# A nanobody against a YopX domain protein

The target is the YopX protein domain-containing protein of Clostridium botulinum: MRKIKFRAWDKIDEKIREVTLIDFEYKKVKLLNDYTDESYLRNFEEVILLEYTGLKDVNNKEFYEGDILHIEIKDKKIKNKIIASSNEVVEHKGYKFGVVWGGHRDFIGLDGFYNTTFKVIGNVYEDSKLLQEG

The starting nanobody, numbered sequentially rather than by an antibody scheme: QVQLVETGGGLVQPGGSLRLSCTASGFTRDPLFTTWYRQAPGKQRELVAVILNFNNETNYTDSVRGRFTISRDNTKNMVYLQMNSLKPEDTAVYYCNVDGDDSWGQGTQVTVSS

Here is the predicted structure of the unmutated complex.
């Protein structure tokens, strides 16, 4: 079975939460507060849903839409010397998750990276300052 | 199968210039970067220059910085290496490579001698 899961930015509490249920009929999302172990409901308009990419970073951390990745492209021929790096937000466009490197260039799907490591360093809702510096 | 063709090598005097060309084809996906390497007799192959295909960002090994320029033709899948102020130590076979692919072209010989 394909692994389908979400996190959500809770606009009311201003926190990232695990999503445990999405009710499309009543347009509700059930969120888990990991600190209190309590679940609660939000309306669809009160959250931003963040889809799991199906990928793990270099530390085996699962990462989601809205996460900020530190990306390092390496040359496998020369002892994996870093040839480029950047901090970029995971976005979902069309059928792919990817990034916009440099903020004004083409969208690059995550599957288009070769000999590259990804490391989750934060998310765009809580850690936007990381996009100005790697 | 990626196919790589290097051209533009030759014999030049110290201080001279050459422009190398790299034609690459046979990709199954858009490449991220193109590199130039060189290998002098008896030495290991070394990185010379790299260009990122999606934003044209470049980098160079220290021994060629300021003398060599890597560039790309946006309308073609062609990459160039402009070599100015050539020195005898630049004598090598020059290879281009895409995304660190295991395939190599035949290379192009650059010889800098009096």
């Amino acid at each position: 079975m394909r692994k389908i899961k979400f996190r959500a930015w809770d606009k009311i509490d201003e926190k990232i939460r695990e999503v445990t249920l999405i009710d499309f009929e009543y347009k509700k999302v059930k969120l888990l507060n990991d600190y209190t172990d309590e679940s609660y409901l939000r309306n669809f308009e009160e959250v931003i849903l963040l889809e799991y990419t199906g990928l793990k970073d270099v530390n085996n951390k699962e990462f989601y839409e809205g996460d900020i990745l530190h990306i390092e492209i390496k040359d496998k021929k020369i002892k994996n010397k870093i040839i480029a790096s950047s901090n970029e937000v995971v976005e979902h466009k069309g059928y792919k998750f990817g990034v916009v490197w440099g903020g004004h260039r083409d969208f690059i799907g995550l599957d288009g990276f070769y000999n590259t490591t990804f490391k989750v360093i934060g998310n765009v809702y809580e850690d936007s300052k990381l996009l100005q510096e790697g | 199968q990626v196919q790589l063709v290097e051209t533009g090598g030759g014999l030049v005097q110290p201080g001279g210039s050459l422009r190398l060309s790299c034609t690459a084809s046979g990709f199954t996906r858009d490449p991220l970067f193109t590199t130039w390497y060189r290998q002098a007799p008896g030495k290991q192959r070394e990185l010379v220059a790299v260009i990122l295909n999606f934003n044209n960002e470049t980098n160079y090994t220290d021994s060629v910085r300021g003398r060599f320029t890597i560039s790309r033709d946006n309308t073609k899948n062609m990459v160039y290496l402009q070599m100015n102020s050539l020195k005898p130590e630049d004598t090598a076979v020059y290879y281009c490579n895409v995304d660190g692919d295991d395939s190599w072209g035949q290379g192009t010989q650059v010889t800098v001698s009096s």

All structures here, and all gains or losses in binding, are computed rather than measured.

## L32I

The starting design is the first reference. It has no reliable placement on the target, so no contacts can be assigned to its CDR1 residue Leu32. When L32I enters the binder, predicted affinity falls. The variant's position is also uncertain, leaving the loss unexplained.

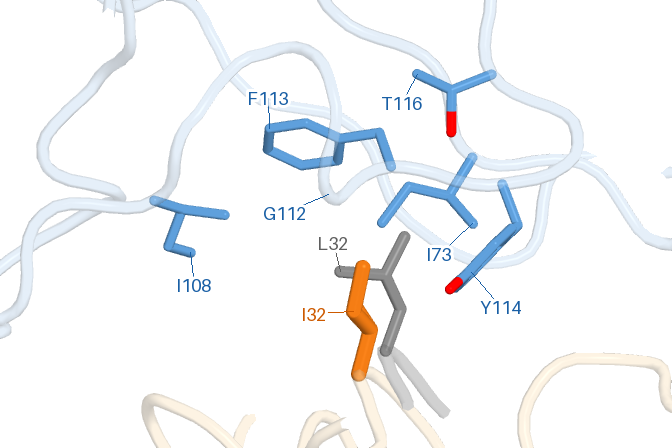
L32I near target Ile73, Phe113 and Tyr114, with the old side chain gray, the new one orange and target residues blue. Only one of the repeated predictions is pictured each time, with dashes for its possible hydrogen bonds; the text goes by what most predictions agree on, which may be fewer bonds.

## F54M

Binder Phe54, in CDR2, likewise has no assignable partners. The short version for F54M: worse predicted binding. A flexible chain replaces a rigid ring, but the complex remains too ill-defined to show why that matters.

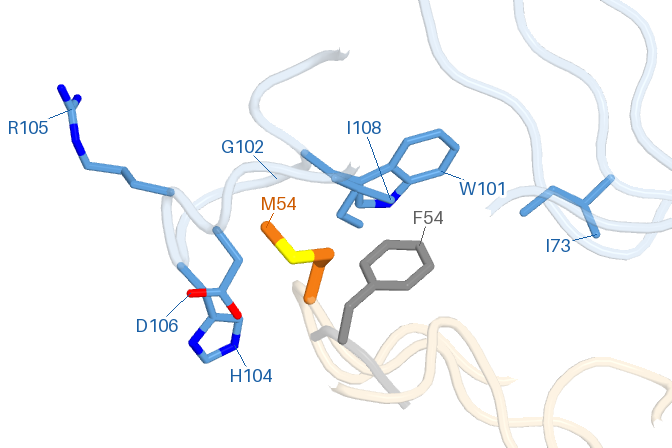
F54M near target Trp101, Asp106 and Ile108.

## F33Y

This replacement adds a hydroxyl to binder Phe33 in CDR1, whose contacts are also unknown. The modeled complex suggests that F33Y greatly tightens binding, and this design becomes the reference.

A defined arrangement emerges, with Tyr33 resting against target Ile73 and Ile83 and hydrogen bonding to Asn115. The ring suits the nonpolar surface, while the hydroxyl probably favors one orientation over the alternatives.

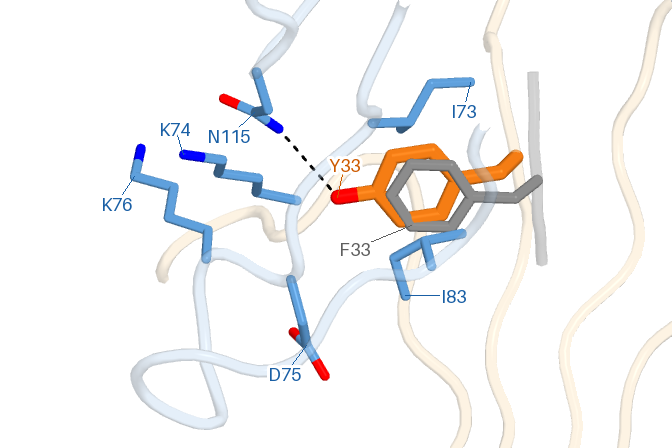
F33Y with target Ile73, Ile83 and Asn115.

## N55H

Binder Asn55, in CDR2, only grazes target Trp101 and Asp106. Predicted binding after N55H is weaker. Histidine lies against target Trp101 and His104, so the added contact brings no benefit; this site may accommodate a bulky ring poorly.

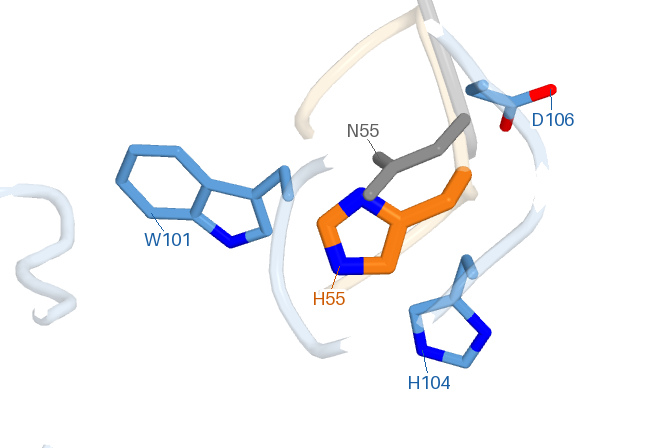
N55H with target Trp101, His104 and Asp106.

## N97R

Binder Asn97, at the base of CDR3, makes slight contact with target Lys77. For the N97R variant, the expected strength of binding shrinks. The binder no longer settles in a clear position, plausibly because a long, positive arginine is unwelcome beside lysine.

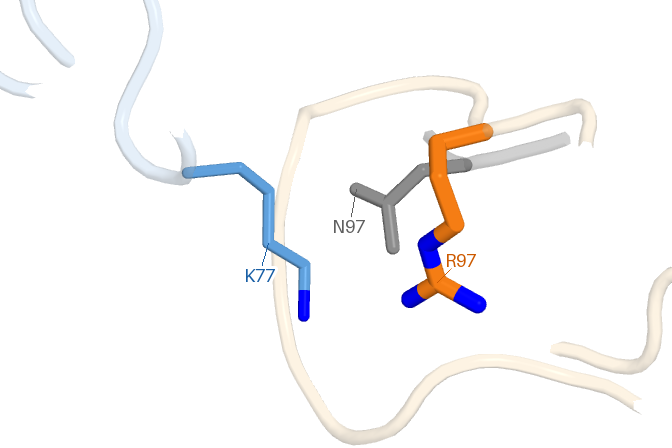
N97R with target Lys77.

## L32F

In the reference, binder Leu32 sits against target Ile73, Phe113 and Tyr114. With L32F in the binder, predicted affinity rises, and this design becomes the reference.

Phenylalanine keeps those partners and reaches Gly112, probably covering this largely nonpolar patch more fully. Binder Tyr33 and Asn59 also gain hydrogen bonds to the target backbone at Lys76 and Ile83, respectively, while binder Leu52 exchanges Ala84 for Ile73.

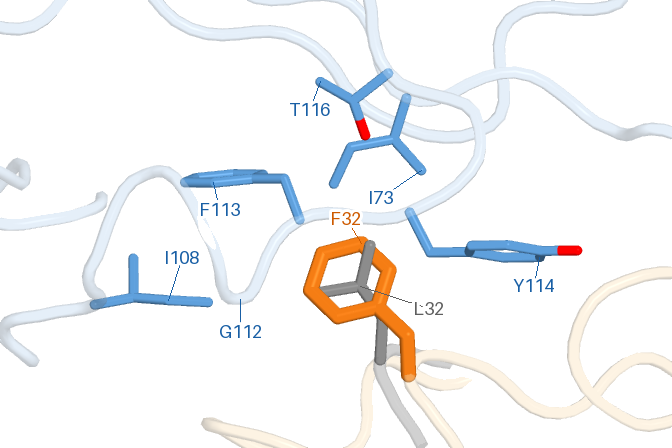
L32F with target Ile73, Gly112, Phe113 and Tyr114.

## Y33E

Binder Tyr33 contacts target Ile73 and Ile83, and hydrogen bonds to Asn115 and the backbone of Lys74 and Lys76. In short, Y33E is predicted to bind worse. Glutamate loses all these interactions and brings a negative charge close to target Asp75. Both the missing ring and the repulsion could contribute.

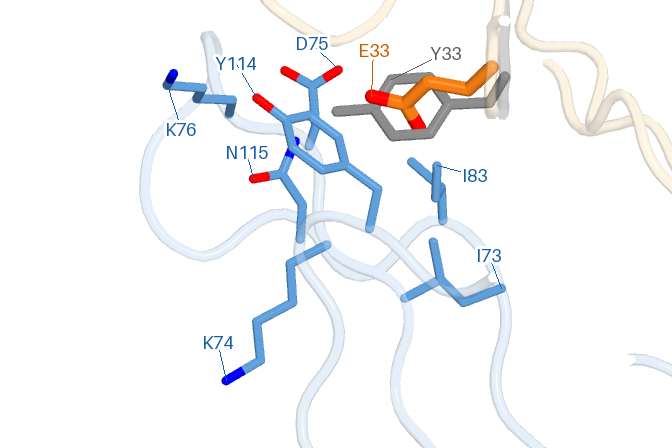
Y33E with target Ile73, Asp75, Ile83 and Asn115.

## L52M

Binder Leu52, in CDR2, leans on target Ile73. The model suggests that L52M loosens binding relative to the reference. Methionine keeps Ile73 and adds Ile83, so the contacts do not explain the loss. Ordering a more flexible chain may carry a cost.

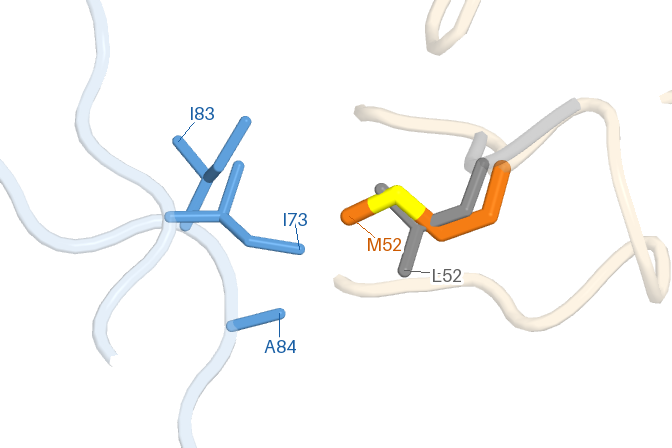
L52M with target Ile73, Ile83 and Ala84.

## G100N

Binder Gly100, in CDR3, brushes target Lys76 and Lys77. Computed binding after G100N is weaker. Asparagine finds no lasting partner, although binder Leu47 and Asn97 gain contacts with target Asp75 and Lys77, respectively. The loop may rely on glycine's backbone freedom here.

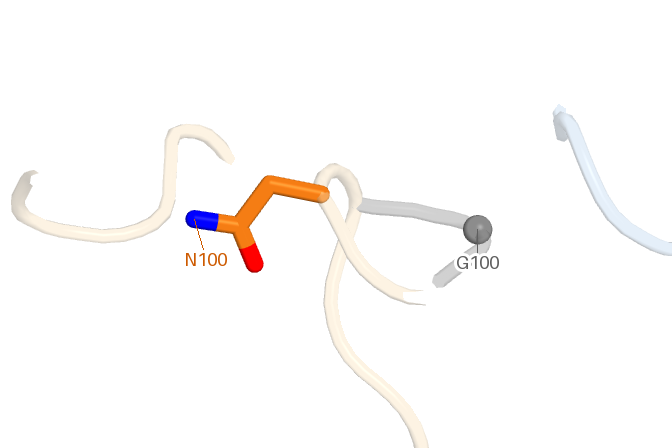
G100N, with the old binder laid onto the new pose and no target residue close enough to draw.

## L52G

This replacement removes the side chain with which binder Leu52 meets target Ile73. For the L52G variant, predicted binding strength drops sharply. The complex loses its defined arrangement, suggesting that nonpolar bulk here supports the interface or the shape of CDR2.

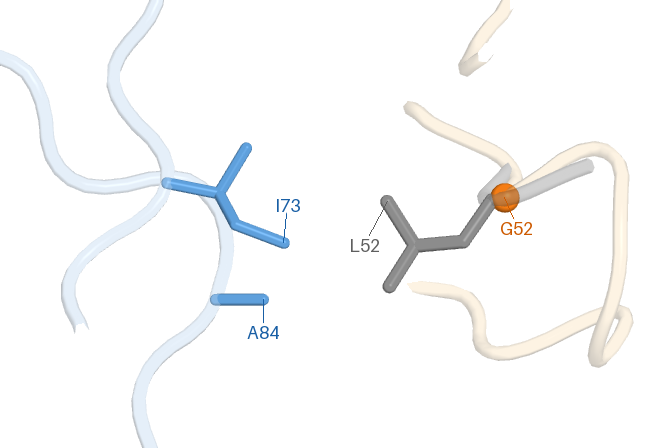
L52G, laid onto the earlier design's pose, with target Ile73 and Ala84.

## L52I

Here binder Leu52, the partner of target Ile73, becomes its isomer. When L52I enters the binder, predicted affinity roughly holds, and the reference stays.

Isoleucine only skims target Ile73 and Ala84, while binder Glu57 gains contact with Gly102 and a hydrogen bond to the Gly103 backbone. These shifts may offset each other. Across the replacements at position 52, a branched aliphatic side chain appears to fit best.

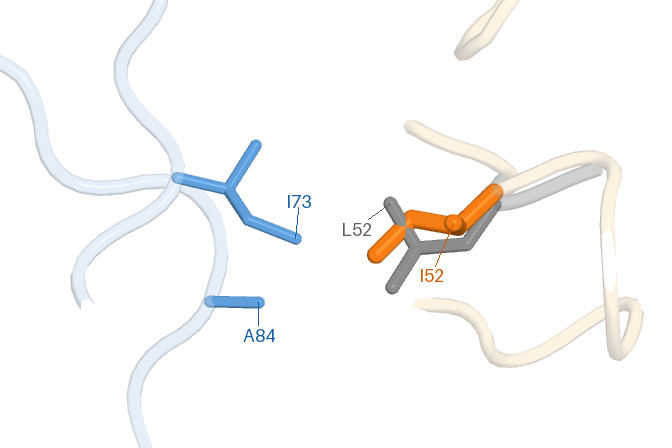
L52I with target Ile73 and Ala84.

## N55S

Binder Asn55 now only grazes target Trp101. The short version for N55S: little predicted change, so the reference stays.

Serine lightly touches target Trp101 and His104. Binder Phe54 gains contact with Ile73, while Tyr33 and Asn59 lose their bonds to the Lys76 and Ile83 backbone. Position 55 seems to accept small polar residues more readily than histidine.

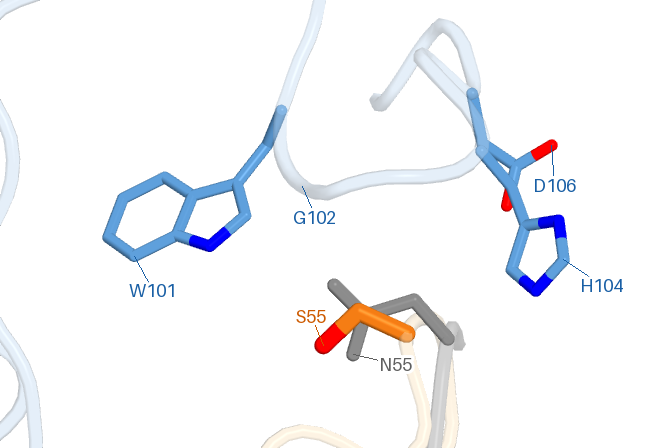
N55S with target Trp101 and His104.

## D102G

Binder Asp102, in CDR3, forms a salt bridge with target Lys77. The modeled complex suggests that D102G tightens binding, and this design becomes the reference.

Gly102 hydrogen bonds to Lys77 through its backbone, while binder Asp101 loses its own such bond. Binder Arg29 gains a hydrogen bond to target Tyr114, Tyr33 gains one to Asp75, and Asn97 settles against Lys77. The Tyr33 contact with Ile73 and the Asn59 bond to Ile83 disappear. An exposed salt bridge is often worth little, and glycine may let the loop seat more comfortably.

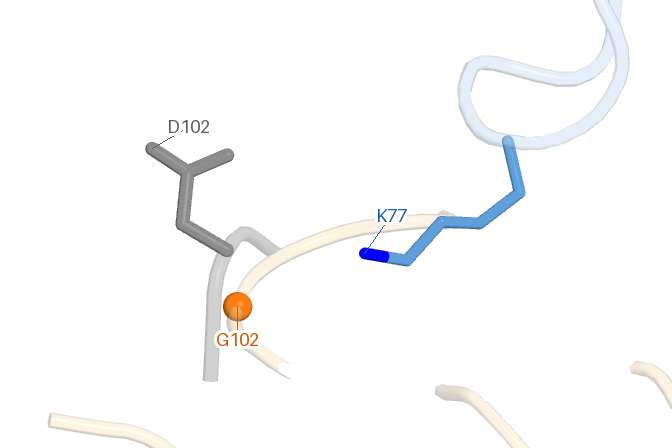
D102G with target Lys77.

## D101S

Binder Asp101, in CDR3, forms a salt bridge with target Lys76 and a hydrogen bond with Tyr114. Binding after D101S is predicted to be weaker. Serine keeps neither and merely brushes Lys77. Binder Tyr33 regains Ile73 and a bond to the Lys74 backbone, which apparently cannot compensate for the missing carboxylate.

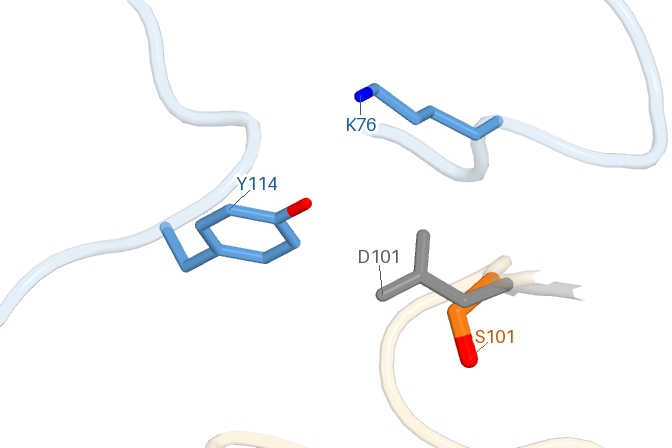
D101S with target Lys76 and Tyr114.

## D99E

Binder Asp99, also in CDR3, lies against target Tyr114. For the D99E variant, the expected strength of binding shrinks greatly.

Glutamate retains the charge and the contact, but binder Asp101 loses its hydrogen bond to Tyr114, while Tyr33 regains Ile73. The extra methylene may disturb the loop's geometry, though these contact changes seem small for so large a loss.

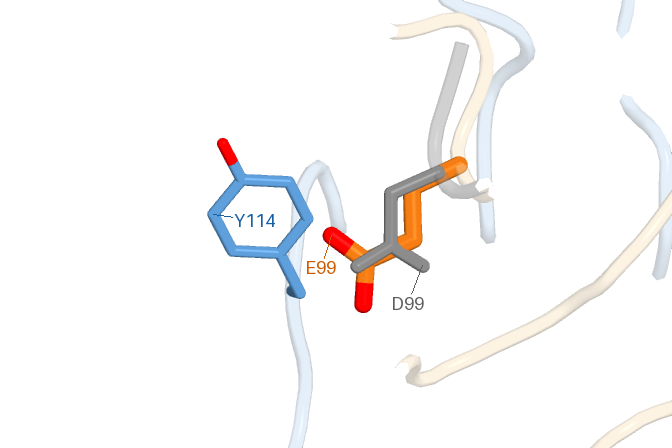
D99E with target Tyr114.

## D101A

This replacement removes the carboxylate linking binder Asp101 to target Lys76 and Tyr114. With D101A in the binder, predicted affinity falls.

Alanine only skims Lys77, and binder Tyr33 trades its Asp75 bond for interactions with Ile73, Lys74 and Asn115. Serine and alanine lose the same two partners, which points to the acidic group as the useful feature.

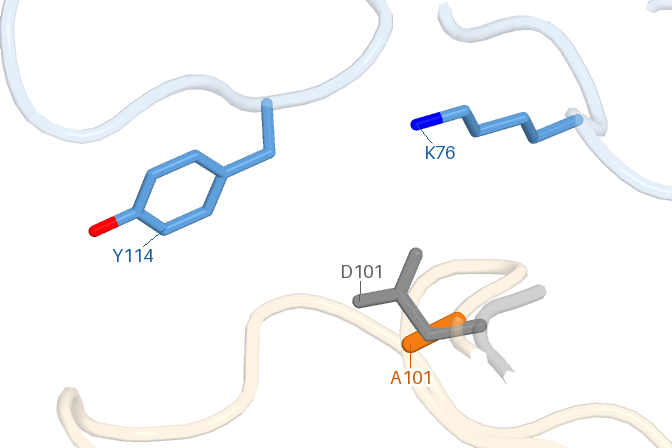
D101A with target Lys76 and Tyr114.

## F54G

Binder Phe54 rests on target Trp101 and Ile108. In short, F54G is expected to bind far worse.

Glycine makes only slight contact with target Asp106. Binder Leu52 picks up Trp101, and Tyr33 exchanges its Asp75 and Lys76 bonds for interactions with Ile73 and Asn115. The ring probably anchors CDR2 on this hydrophobic surface, consistent with the earlier loss for methionine.

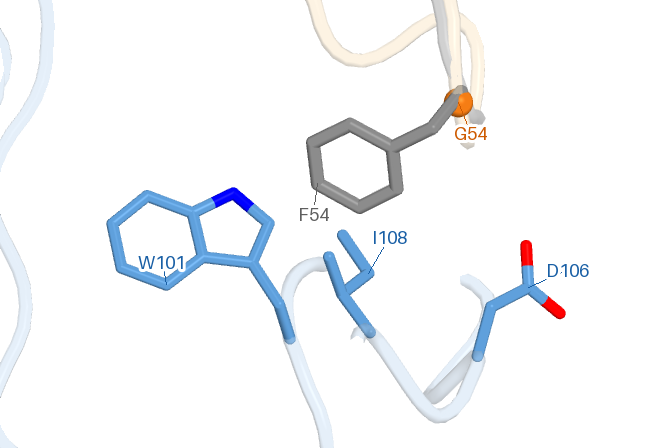
F54G with target Trp101, Asp106 and Ile108.

## D99L

Here binder Asp99, beside target Tyr114, gives way to a nonpolar residue. The model suggests that D99L greatly loosens binding.

Leucine still contacts Tyr114. Binder Tyr33 trades its Asp75 bond for interactions with Ile73 and Lys74, and the Asn55 backbone bonds to target His104. These shifts offer no clear explanation. Since glutamate also fares badly, aspartate's short, polar side chain may be needed to shape CDR3.

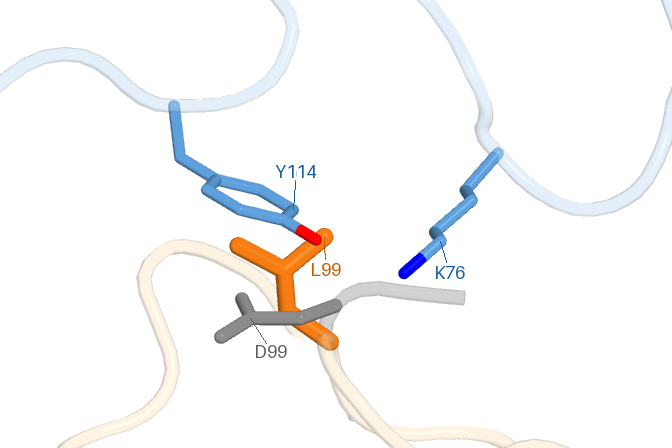
D99L with target Lys76 and Tyr114.

## The final design

The best design carries L32F + F33Y + D102G. It is predicted to bind far better than the start, with moderate confidence in the modeled interface.

Its sequence is: QVQLVETGGGLVQPGGSLRLSCTASGFTRDPFYTTWYRQAPGKQRELVAVILNFNNETNYTDSVRGRFTISRDNTKNMVYLQMNSLKPEDTAVYYCNVDGDGSWGQGTQVTVSS

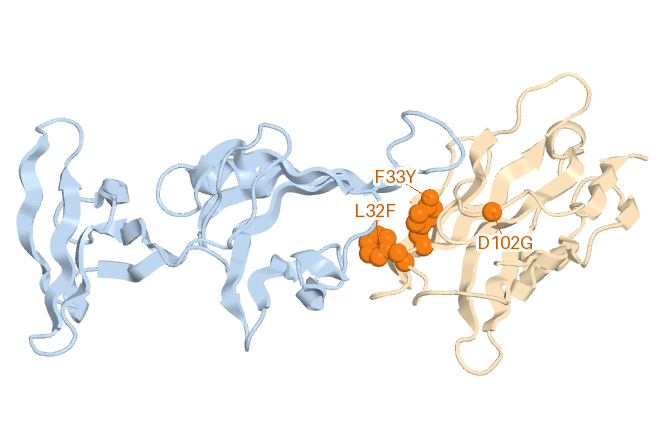
The final complex, with the target pale blue, the binder pale orange and side chains that differ from the start as orange spheres.

## What this target wants from a binder

The predictions favor aromatic residues on the target's hydrophobic surface. Binder Phe32 covers Ile73, Ile108, Gly112, Phe113 and Tyr114, and Phe54 meets Trp101 and Ile108. Tyr33 combines a ring against Ile83 with hydrogen bonds to Asp75 and the Lys76 backbone. Position 52, beside Ile73, prefers leucine or isoleucine.

Near target Lys76, Lys77 and Tyr114, the predictions favor precisely placed CDR3 residues: aspartate at binder positions 99 and 101, and glycine at 100 and 102. Negative charge is thus not useful everywhere. Binder Tyr37, Leu47 and Trp104 add framework contacts along the target's Asp75 to Lys81 loop, though their importance is untested.

The models argue against an acid at binder position 33 near target Asp75, arginine at 97 near Lys77, and histidine at 55, where asparagine or serine serves. They also disfavor glycine or methionine at 52 and 54, isoleucine at 32, glutamate or leucine at 99, and loss of the carboxylate at 101.